# Nanobody design against an HTH HARE-type domain-containing protein

Target, from Actinomycetota: MSSRVTMTYLEAAVHVLKAAQRPLTTKEITERAIDTGLLTPLGKTPHATMSAALYKAVQREQGIVKLEMPGEIRARRGSVRWALADT

Starting nanobody, numbered sequentially along the chain: QVQLQESGGGLVQAGGSLRLSCAASGRTSSLEAMGWFRQAPGKEREFVAAIWQRVSYTNYADSVKGRFTISRDNAKNTVYLQMNSLKPEDTAVYYCAAAISSFTIDGIDYWGQGTQVTVSS

Backbone model:
């Protein structure tokens, strides 16, 4: 029986964020993780699964920082981006 | 709890440079981000630049990208805005801003008093 270790959503997010060198949205993280083969999602909701993993990582202090910053035109509501904490 | 004091504003000819400073004092350890907004007469306050405390990241409004640089001196709790290639459209009151969580106009927890920047043609 052949077993292949796949990354968890959090592990994939960390890898993507290291490569990007900038905060990314949940959508960007998820799409890059799939496009580079770090994730092979079977369901229809990989963005929702990634979002849940990232929020849990913040709650559990697992090296993810949630950043809320302005959108382009309507800066009253921010968009959420994610980054790796320094050290 | 946190006080912000801007400095470095003034009058400059188009194409010139200015460096703004914002010194933070008080309970600054709770801050996640610091940066700058600006407001021209008759316009809404708009985002200029931000720098985060726990990540090595800076963000800029498209209108200033490539011309302005935000930086931080953690030992002095001070943020700087280096403004190069200034245009008359950059004329505004520049406000230092600091946030515990959300660096958006509604999410800013502390504002400075503002410093005037005037760019003449």
């Amino acid at each position: 029986m052949s077993s292949r270790v796949t990354m968890t959503y959090l592990e994939a997010a960390v890898h993507v964020l290291k490569a990007a060198q900038r905060p990314l949205t949940t959508k960007e993280i998820t799409e890059r993780a799939i496009d580079t083969g770090l994730l092979t999602p079977l369901g229809k909701t990989p963005h929702a699964t990634m979002s849940a993993a990232l929020y849990k990582a913040v709650q559990r202090e697992q090296g993810i920082v949630k950043l809320e910053m302005p959108g382009e035109i309507r800066a009253r509501r921010g968009s959420v981006r994610w980054a790796l904490a320094d050290t | 709890q946190v006080q912000l004091q801007e400095s470095g504003g003034g009058l400059v000819q188009a194409g010139g440079s200015l460096r703004l400073s914002c010194a933070a004092s008080g309970r600054t350890s709770s801050l996640e981000a610091m940066g700058w907004f600006r407001q021209a007469p008759g316009k809404e306050r708009e985002f200029v630049a931000a720098i985060w405390q726990r990540v090595s990241y800076t963000n800029y409004a498209d209108s200033v990208k490539g011309r302005f640089t935000i930086s931080r001196d953690n030992a002095k709790n001070t943020v700087y805005l280096q403004m190069n290639s200034l245009k008359p459209e950059d004329t505004a009151v520049y406000y230092c801003a600091a946030a515990i969580s959300s660096f958006t106009i509604d999410g800013i927890d502390y504002w400075g008093q503002g410093t005037q920047v005037t760019v003449s043609s």

All effects on binding described here came from structure prediction, and neither structures nor outcomes were measured in a laboratory.

## Round 1: p.Ser102Asp/p.Phe103Trp

In the binder's CDR3, Ser102 rested against target Glu68, and Phe103 made a backbone hydrogen bond with it. Should this pair be adopted, the model predicted, the target would be held far more weakly. No reliable pose emerged. An acid beside Glu68 or the bulkier ring could have been responsible.

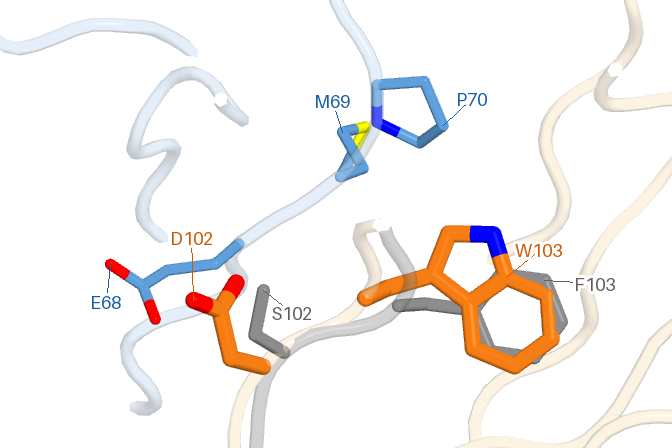
p.Ser102Asp/p.Phe103Trp overlaid on the parent pose near target Glu68, Met69 and Pro70, with old side chains gray, new ones orange and target residues blue. The close-ups each come from a single predicted structure, whose polar contacts are dashed; the discussion ignores those that don't recur across predictions.

## Round 2: p.Arg54Met/p.Val55Leu

Both CDR2 residues touched target Val65. Arg54 also bonded to the backbone of target Asp86, and Val55 reached target Leu67. Against the parent sequence, the variant was predicted to bind much more weakly. Its placement was uncertain, so lost charge and added bulk could not be separated as causes.

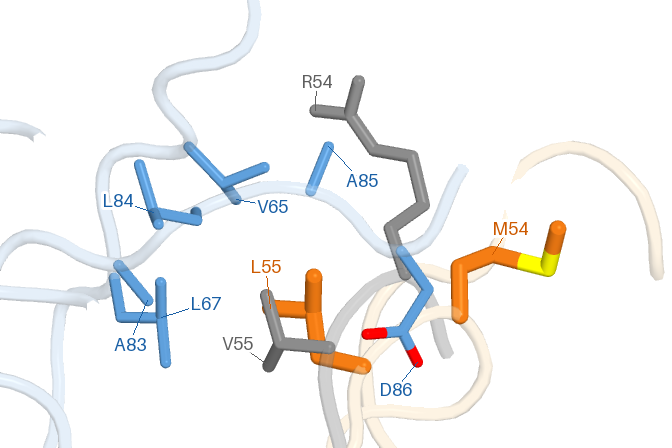
p.Arg54Met/p.Val55Leu overlaid on the parent pose near target Val65, Leu67 and Asp86.

## Round 3: p.Glu32Phe/p.Phe103Leu

Glu32 in CDR1 only grazed target Val65, while Phe103 had its backbone bond to target Glu68. The computed outcome was a more stable complex, and this variant became the parent sequence.

The pose shifted. Phe32 lay against target Val65 and Leu67, while Leu103 met target Pro70 and bonded to the backbone of Gly71. Binder Phe37 reached Gly71, and binder Ala50 and Trp52 reached Pro70, although Trp52 left target Met69 and Arg54 left Val65. An aromatic ring plausibly suited the nonpolar patch better than an acid, but neither edit was tested alone.

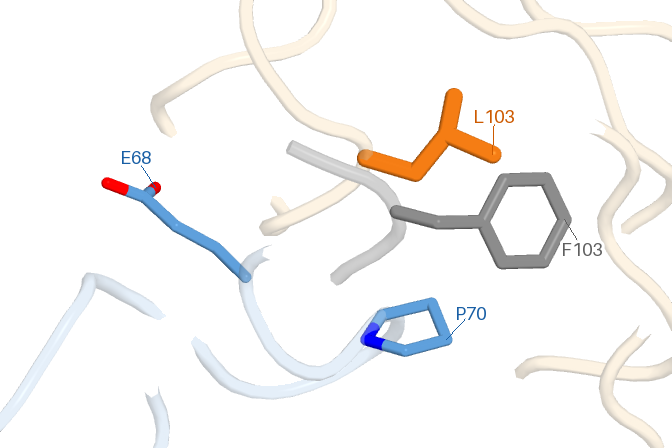
p.Phe103Leu beside target Glu68 and Pro70.

## Round 4: p.Leu103Met

Leu103 touched target Pro70 and hydrogen-bonded to the Gly71 backbone. Once methionine was introduced, the predicted interaction weakened sharply.

Met103 still touched Pro70 but lost the bond. Binder Phe37 and Ala50 lost their target contacts, and binder Ile105 lost its backbone bond to target Ile73. Leucine's compact, branched shape probably seated this loop better than a flexible chain did.

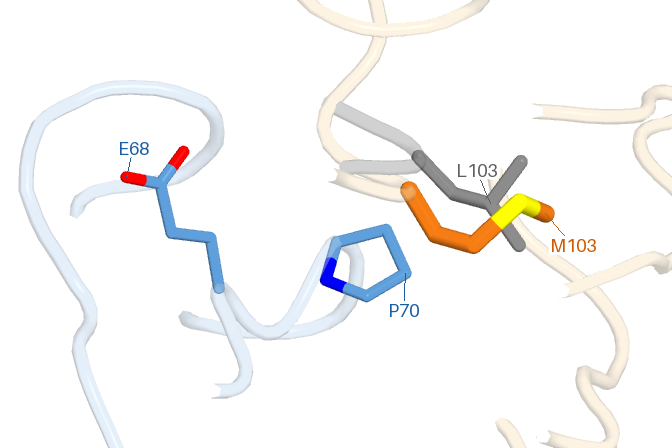
p.Leu103Met beside target Glu68 and Pro70.

## Round 5: p.Val55Tyr

Val55 in CDR2 sat against target Val65. Tyrosine, placed in the parent sequence, seemed strongly unfavorable to predicted binding. The model could not settle on a pose, perhaps because a large ring did not fit a site suited to valine.

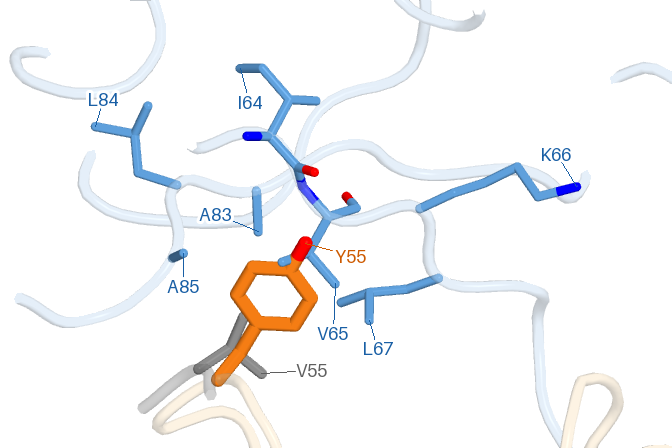
p.Val55Tyr overlaid on the parent pose near target Val65, Leu67 and Ala83.

## Round 6: p.Tyr57Arg/p.Asp106Ile

Tyr57 in CDR2 covered target Pro23 and Leu67. Asp106 in CDR3 lay along target Ile73 and Arg74, with a backbone bond to the former and a salt bridge to the latter. With these edits adopted, the target was expected to be held far more loosely. No dependable complex formed. Losing either the aromatic surface or the charge pair could have mattered.

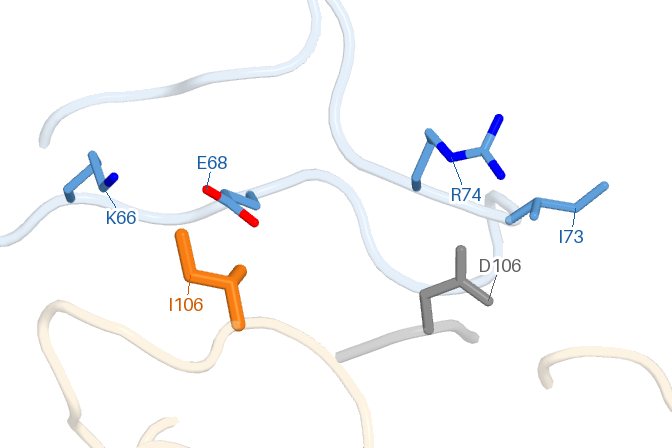
p.Asp106Ile overlaid on the parent pose near target Ile73 and Arg74.

## Round 7: p.Asn59Leu/p.Thr104His

Asn59 in CDR2 touched target Pro70, and Thr104 in CDR3 touched target Arg74. Set against the parent sequence, this variant was a much weaker binder in the prediction. Its docking was unresolved. Removing a polar group at 59 or crowding the target loop at 104 were both possible causes.

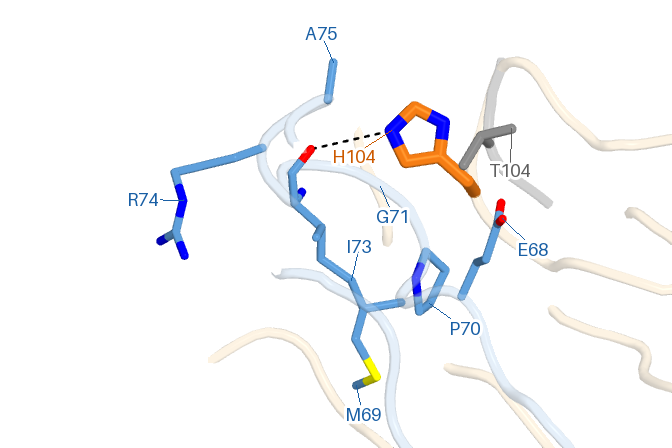
p.Thr104His beside target Pro70, Arg74 and Ala75.

## Round 8: p.Ser56Thr

Ser56 in CDR2 hydrogen-bonded to target Asp86. The edit left the modelled stability of the complex about unchanged, and it was not carried forward. Thr56 kept that bond and added another through its backbone. The shared hydroxyl probably explained the tolerance.

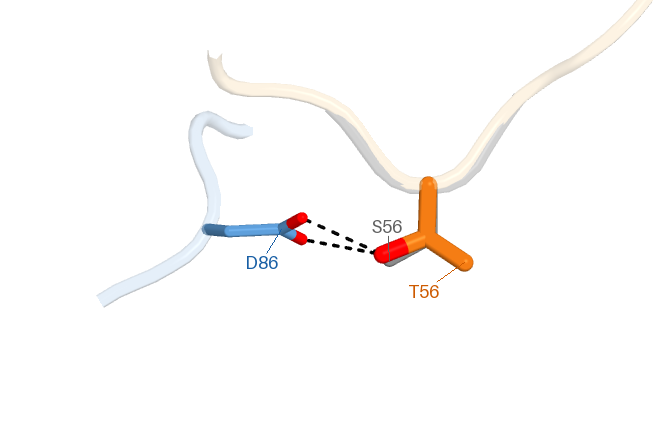
p.Ser56Thr beside target Asp86.

## Round 9: p.Ile105Gln

Ile105 in CDR3 ran along target Gly71, Glu72 and Ile73, bonding backbone to backbone with Glu72 and Ile73. Once glutamine was introduced, the predicted interaction persisted essentially unaltered, and the parent sequence stayed.

Gln105 still lay against Glu72 and Ile73 and kept the Glu72 bond. It lost the Ile73 bond but gained one to the Gly71 backbone, an exchange that may have balanced out.

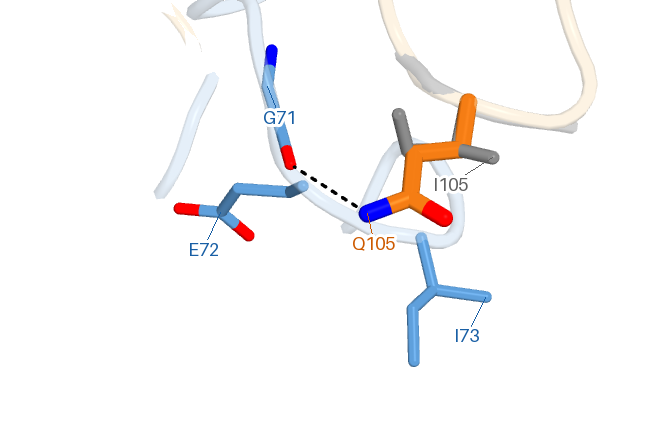
p.Ile105Gln beside target Gly71, Glu72 and Ile73.

## Round 10: p.Phe32Tyr

Phe32 in CDR1 lay on target Val65 and Leu67. Adding a hydroxyl to this ring appeared highly unfavorable to computed binding.

Tyr32 kept Leu67 and hydrogen-bonded to the backbone of target Lys66 and Glu68, but left Val65. Binder Ser102 lost its packing with Glu68, and binder Ile105 detached from target Ile73. Satisfying the hydroxyl may have displaced the ring and disturbed CDR3, costing more than the new bonds returned.

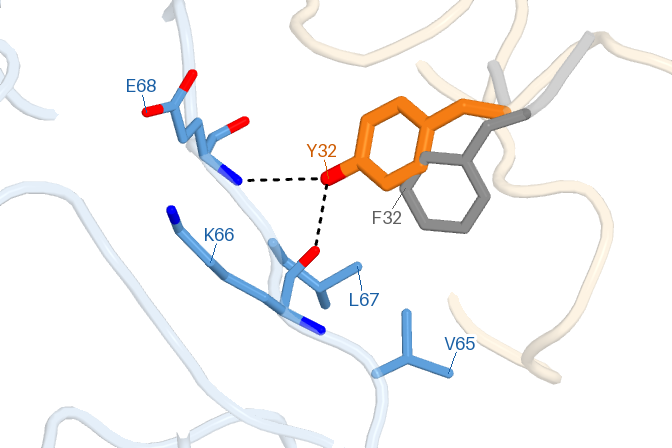
p.Phe32Tyr beside target Val65, Lys66, Leu67 and Glu68.

## Round 11: p.Val55Ile/p.Asp106Phe

Val55 contacted target Val65, while Asp106 engaged target Ile73 and paired with Arg74. Should both edits be made, the prediction went, the target would be held much less tightly. The model gave no trustworthy pose. As in round 6, the acid at 106 was gone, but the extra bulk at 55 could also have contributed.

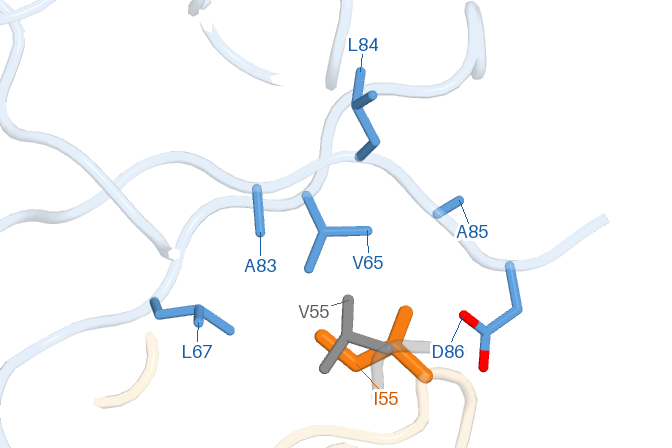
p.Val55Ile overlaid on the parent pose near target Val65, Leu67 and Ala83.

## Round 12: p.Val55Leu/p.Tyr57Met

Within CDR2, Val55 met target Val65, and Tyr57 met target Pro23 and Leu67. Compared with the parent sequence, the variant was modelled as binding far more weakly. It could not be placed with confidence. Both replacements were hydrophobic, which suggested that shape mattered here as well as nonpolar character.

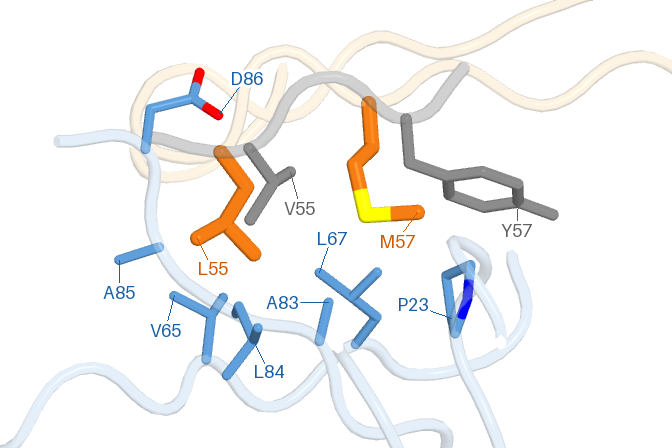
p.Val55Leu/p.Tyr57Met overlaid on the parent pose near target Pro23, Val65 and Leu67.

## Round 13: p.Asn59Asp/p.Ile105Leu

Asn59 touched target Pro70, and Ile105 followed the target loop from Gly71 to Ile73. Together the edits stabilized the predicted complex, and the variant became the parent sequence.

Asp59 formed a salt bridge with target Arg81, to which binder Tyr57 now hydrogen-bonded. Leu105 kept the loop packing and the Glu72 backbone bond, but not the Ile73 bond. Binder Ser56 lost a hydrogen bond to target Asp86, Tyr57 left target Leu67, and binder Asp106 lost its salt bridge to Arg74. The new charge pair was a plausible source of the gain, though no variant isolated it.

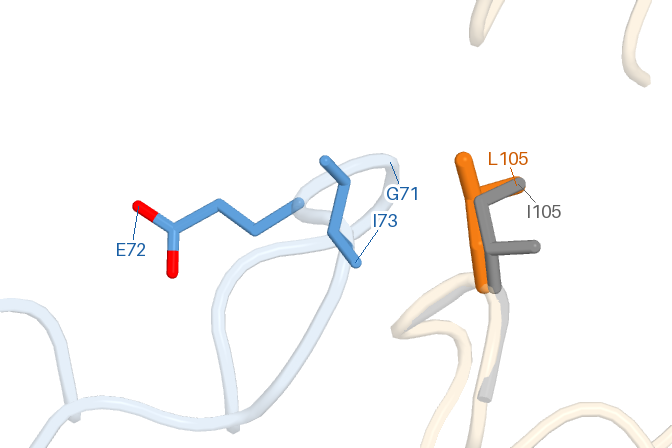
p.Ile105Leu beside target Gly71, Glu72 and Ile73.

## Round 14: p.Ser102Asp

Ser102 in CDR3 rested on target Glu68 and hydrogen-bonded to it. Once aspartate was introduced, the computed interaction weakened, and the edit was dropped.

Asp102 gained a salt bridge to target Arg74 but sat close to the negative Glu68. Binder Asp106 swapped its backbone bond with target Ile73 for a bond to the Arg74 backbone, Leu105 lost packing with target Glu72, and Tyr57 lost its Arg81 bond. Repulsion probably outweighed the new pairing, which also fitted round 1.

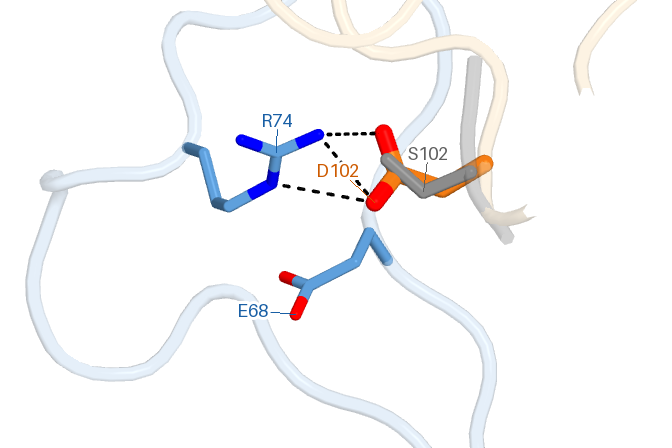
p.Ser102Asp beside target Glu68 and Arg74.

## Round 15: p.Val55Gly/p.Tyr57Met

Val55 sat on target Val65, while Tyr57 touched target Pro23 and hydrogen-bonded to Arg81. In the parent sequence, this pair seemed very unfavorable to predicted binding. No convincing pose remained. Glycine removed a packing side chain and methionine removed the ring and hydroxyl, so either could have loosened CDR2.

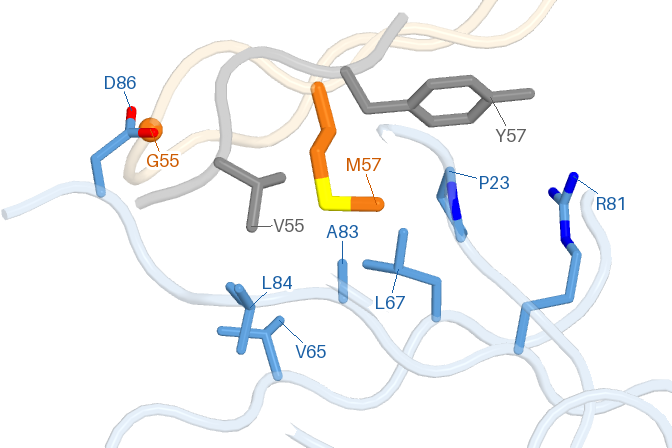
p.Val55Gly/p.Tyr57Met overlaid on the parent pose near target Pro23, Val65 and Arg81.

## Round 16: p.Trp52Tyr

Trp52 in CDR2 spanned target Leu67 and Pro70. With tyrosine adopted, the target was predicted to be held more tightly, and the edit was kept.

Tyr52 retained only Leu67. Binder Asp59 gained contact with Pro70, while binder Ala50 lost it and Tyr57 lost its Arg81 bond. The smaller ring may have let Asp59 settle closer, but the contacts did not clearly explain the gain.

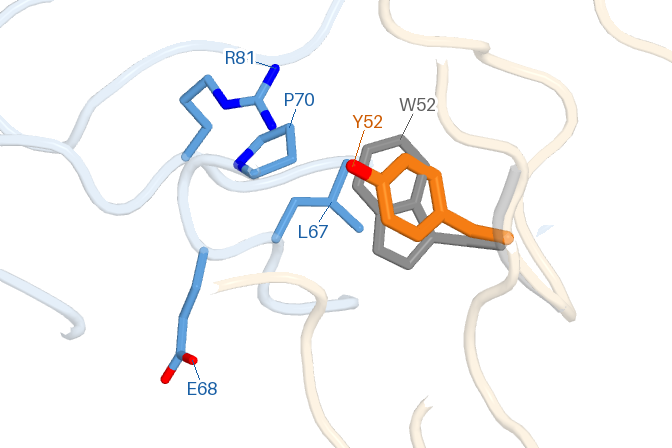
p.Trp52Tyr beside target Leu67, Glu68, Pro70 and Arg81.

## The final design

The best design carried p.Glu32Phe/p.Trp52Tyr/p.Asn59Asp/p.Phe103Leu/p.Ile105Leu. It had a confidently modelled interface and was predicted to bind far better than the start.

Final sequence: QVQLQESGGGLVQAGGSLRLSCAASGRTSSLFAMGWFRQAPGKEREFVAAIYQRVSYTDYADSVKGRFTISRDNAKNTVYLQMNSLKPEDTAVYYCAAAISSLTLDGIDYWGQGTQVTVSS

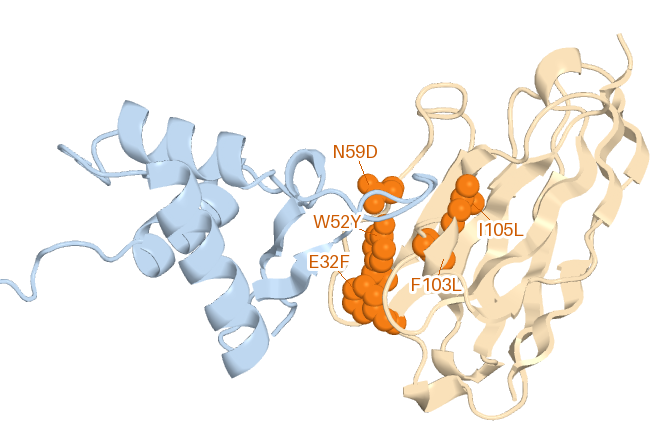
The whole final complex, with the target pale blue, the binder pale orange and side chains that differ from the start as orange spheres.

## What the target wanted from a binder

On the target's Val65 and Leu67 strand, the predictions favored nonpolar cover from binder Phe32, Tyr52 and Val55. Tyrosine did better than tryptophan at 52, but much worse than phenylalanine at 32. Every variant that replaced Val55 or nearby Tyr57, which lay on target Arg22 and Pro23, lost its pose, although only p.Val55Tyr was tested alone.

Along the target loop from Pro70 to Ala75, they favored backbone hydrogen bonds from binder Leu103, Leu105 and Asp106, with packing from Thr104 and framework residues Phe37 and Phe47. Position 103 preferred branched leucine to methionine, whereas 105 also tolerated polar glutamine.

Among polar contacts, the favored design set binder Asp59 against target Arg81, a small hydroxyl at 102 against target Glu68, and the backbones of 54 and 56 against target Asp86. The predictions argued against an acid at 102 and, less firmly because other edits came with them, against hydrophobic replacements for Asp106. New hydrogen bonds or salt bridges did not pay when they came with a disturbed CDR3.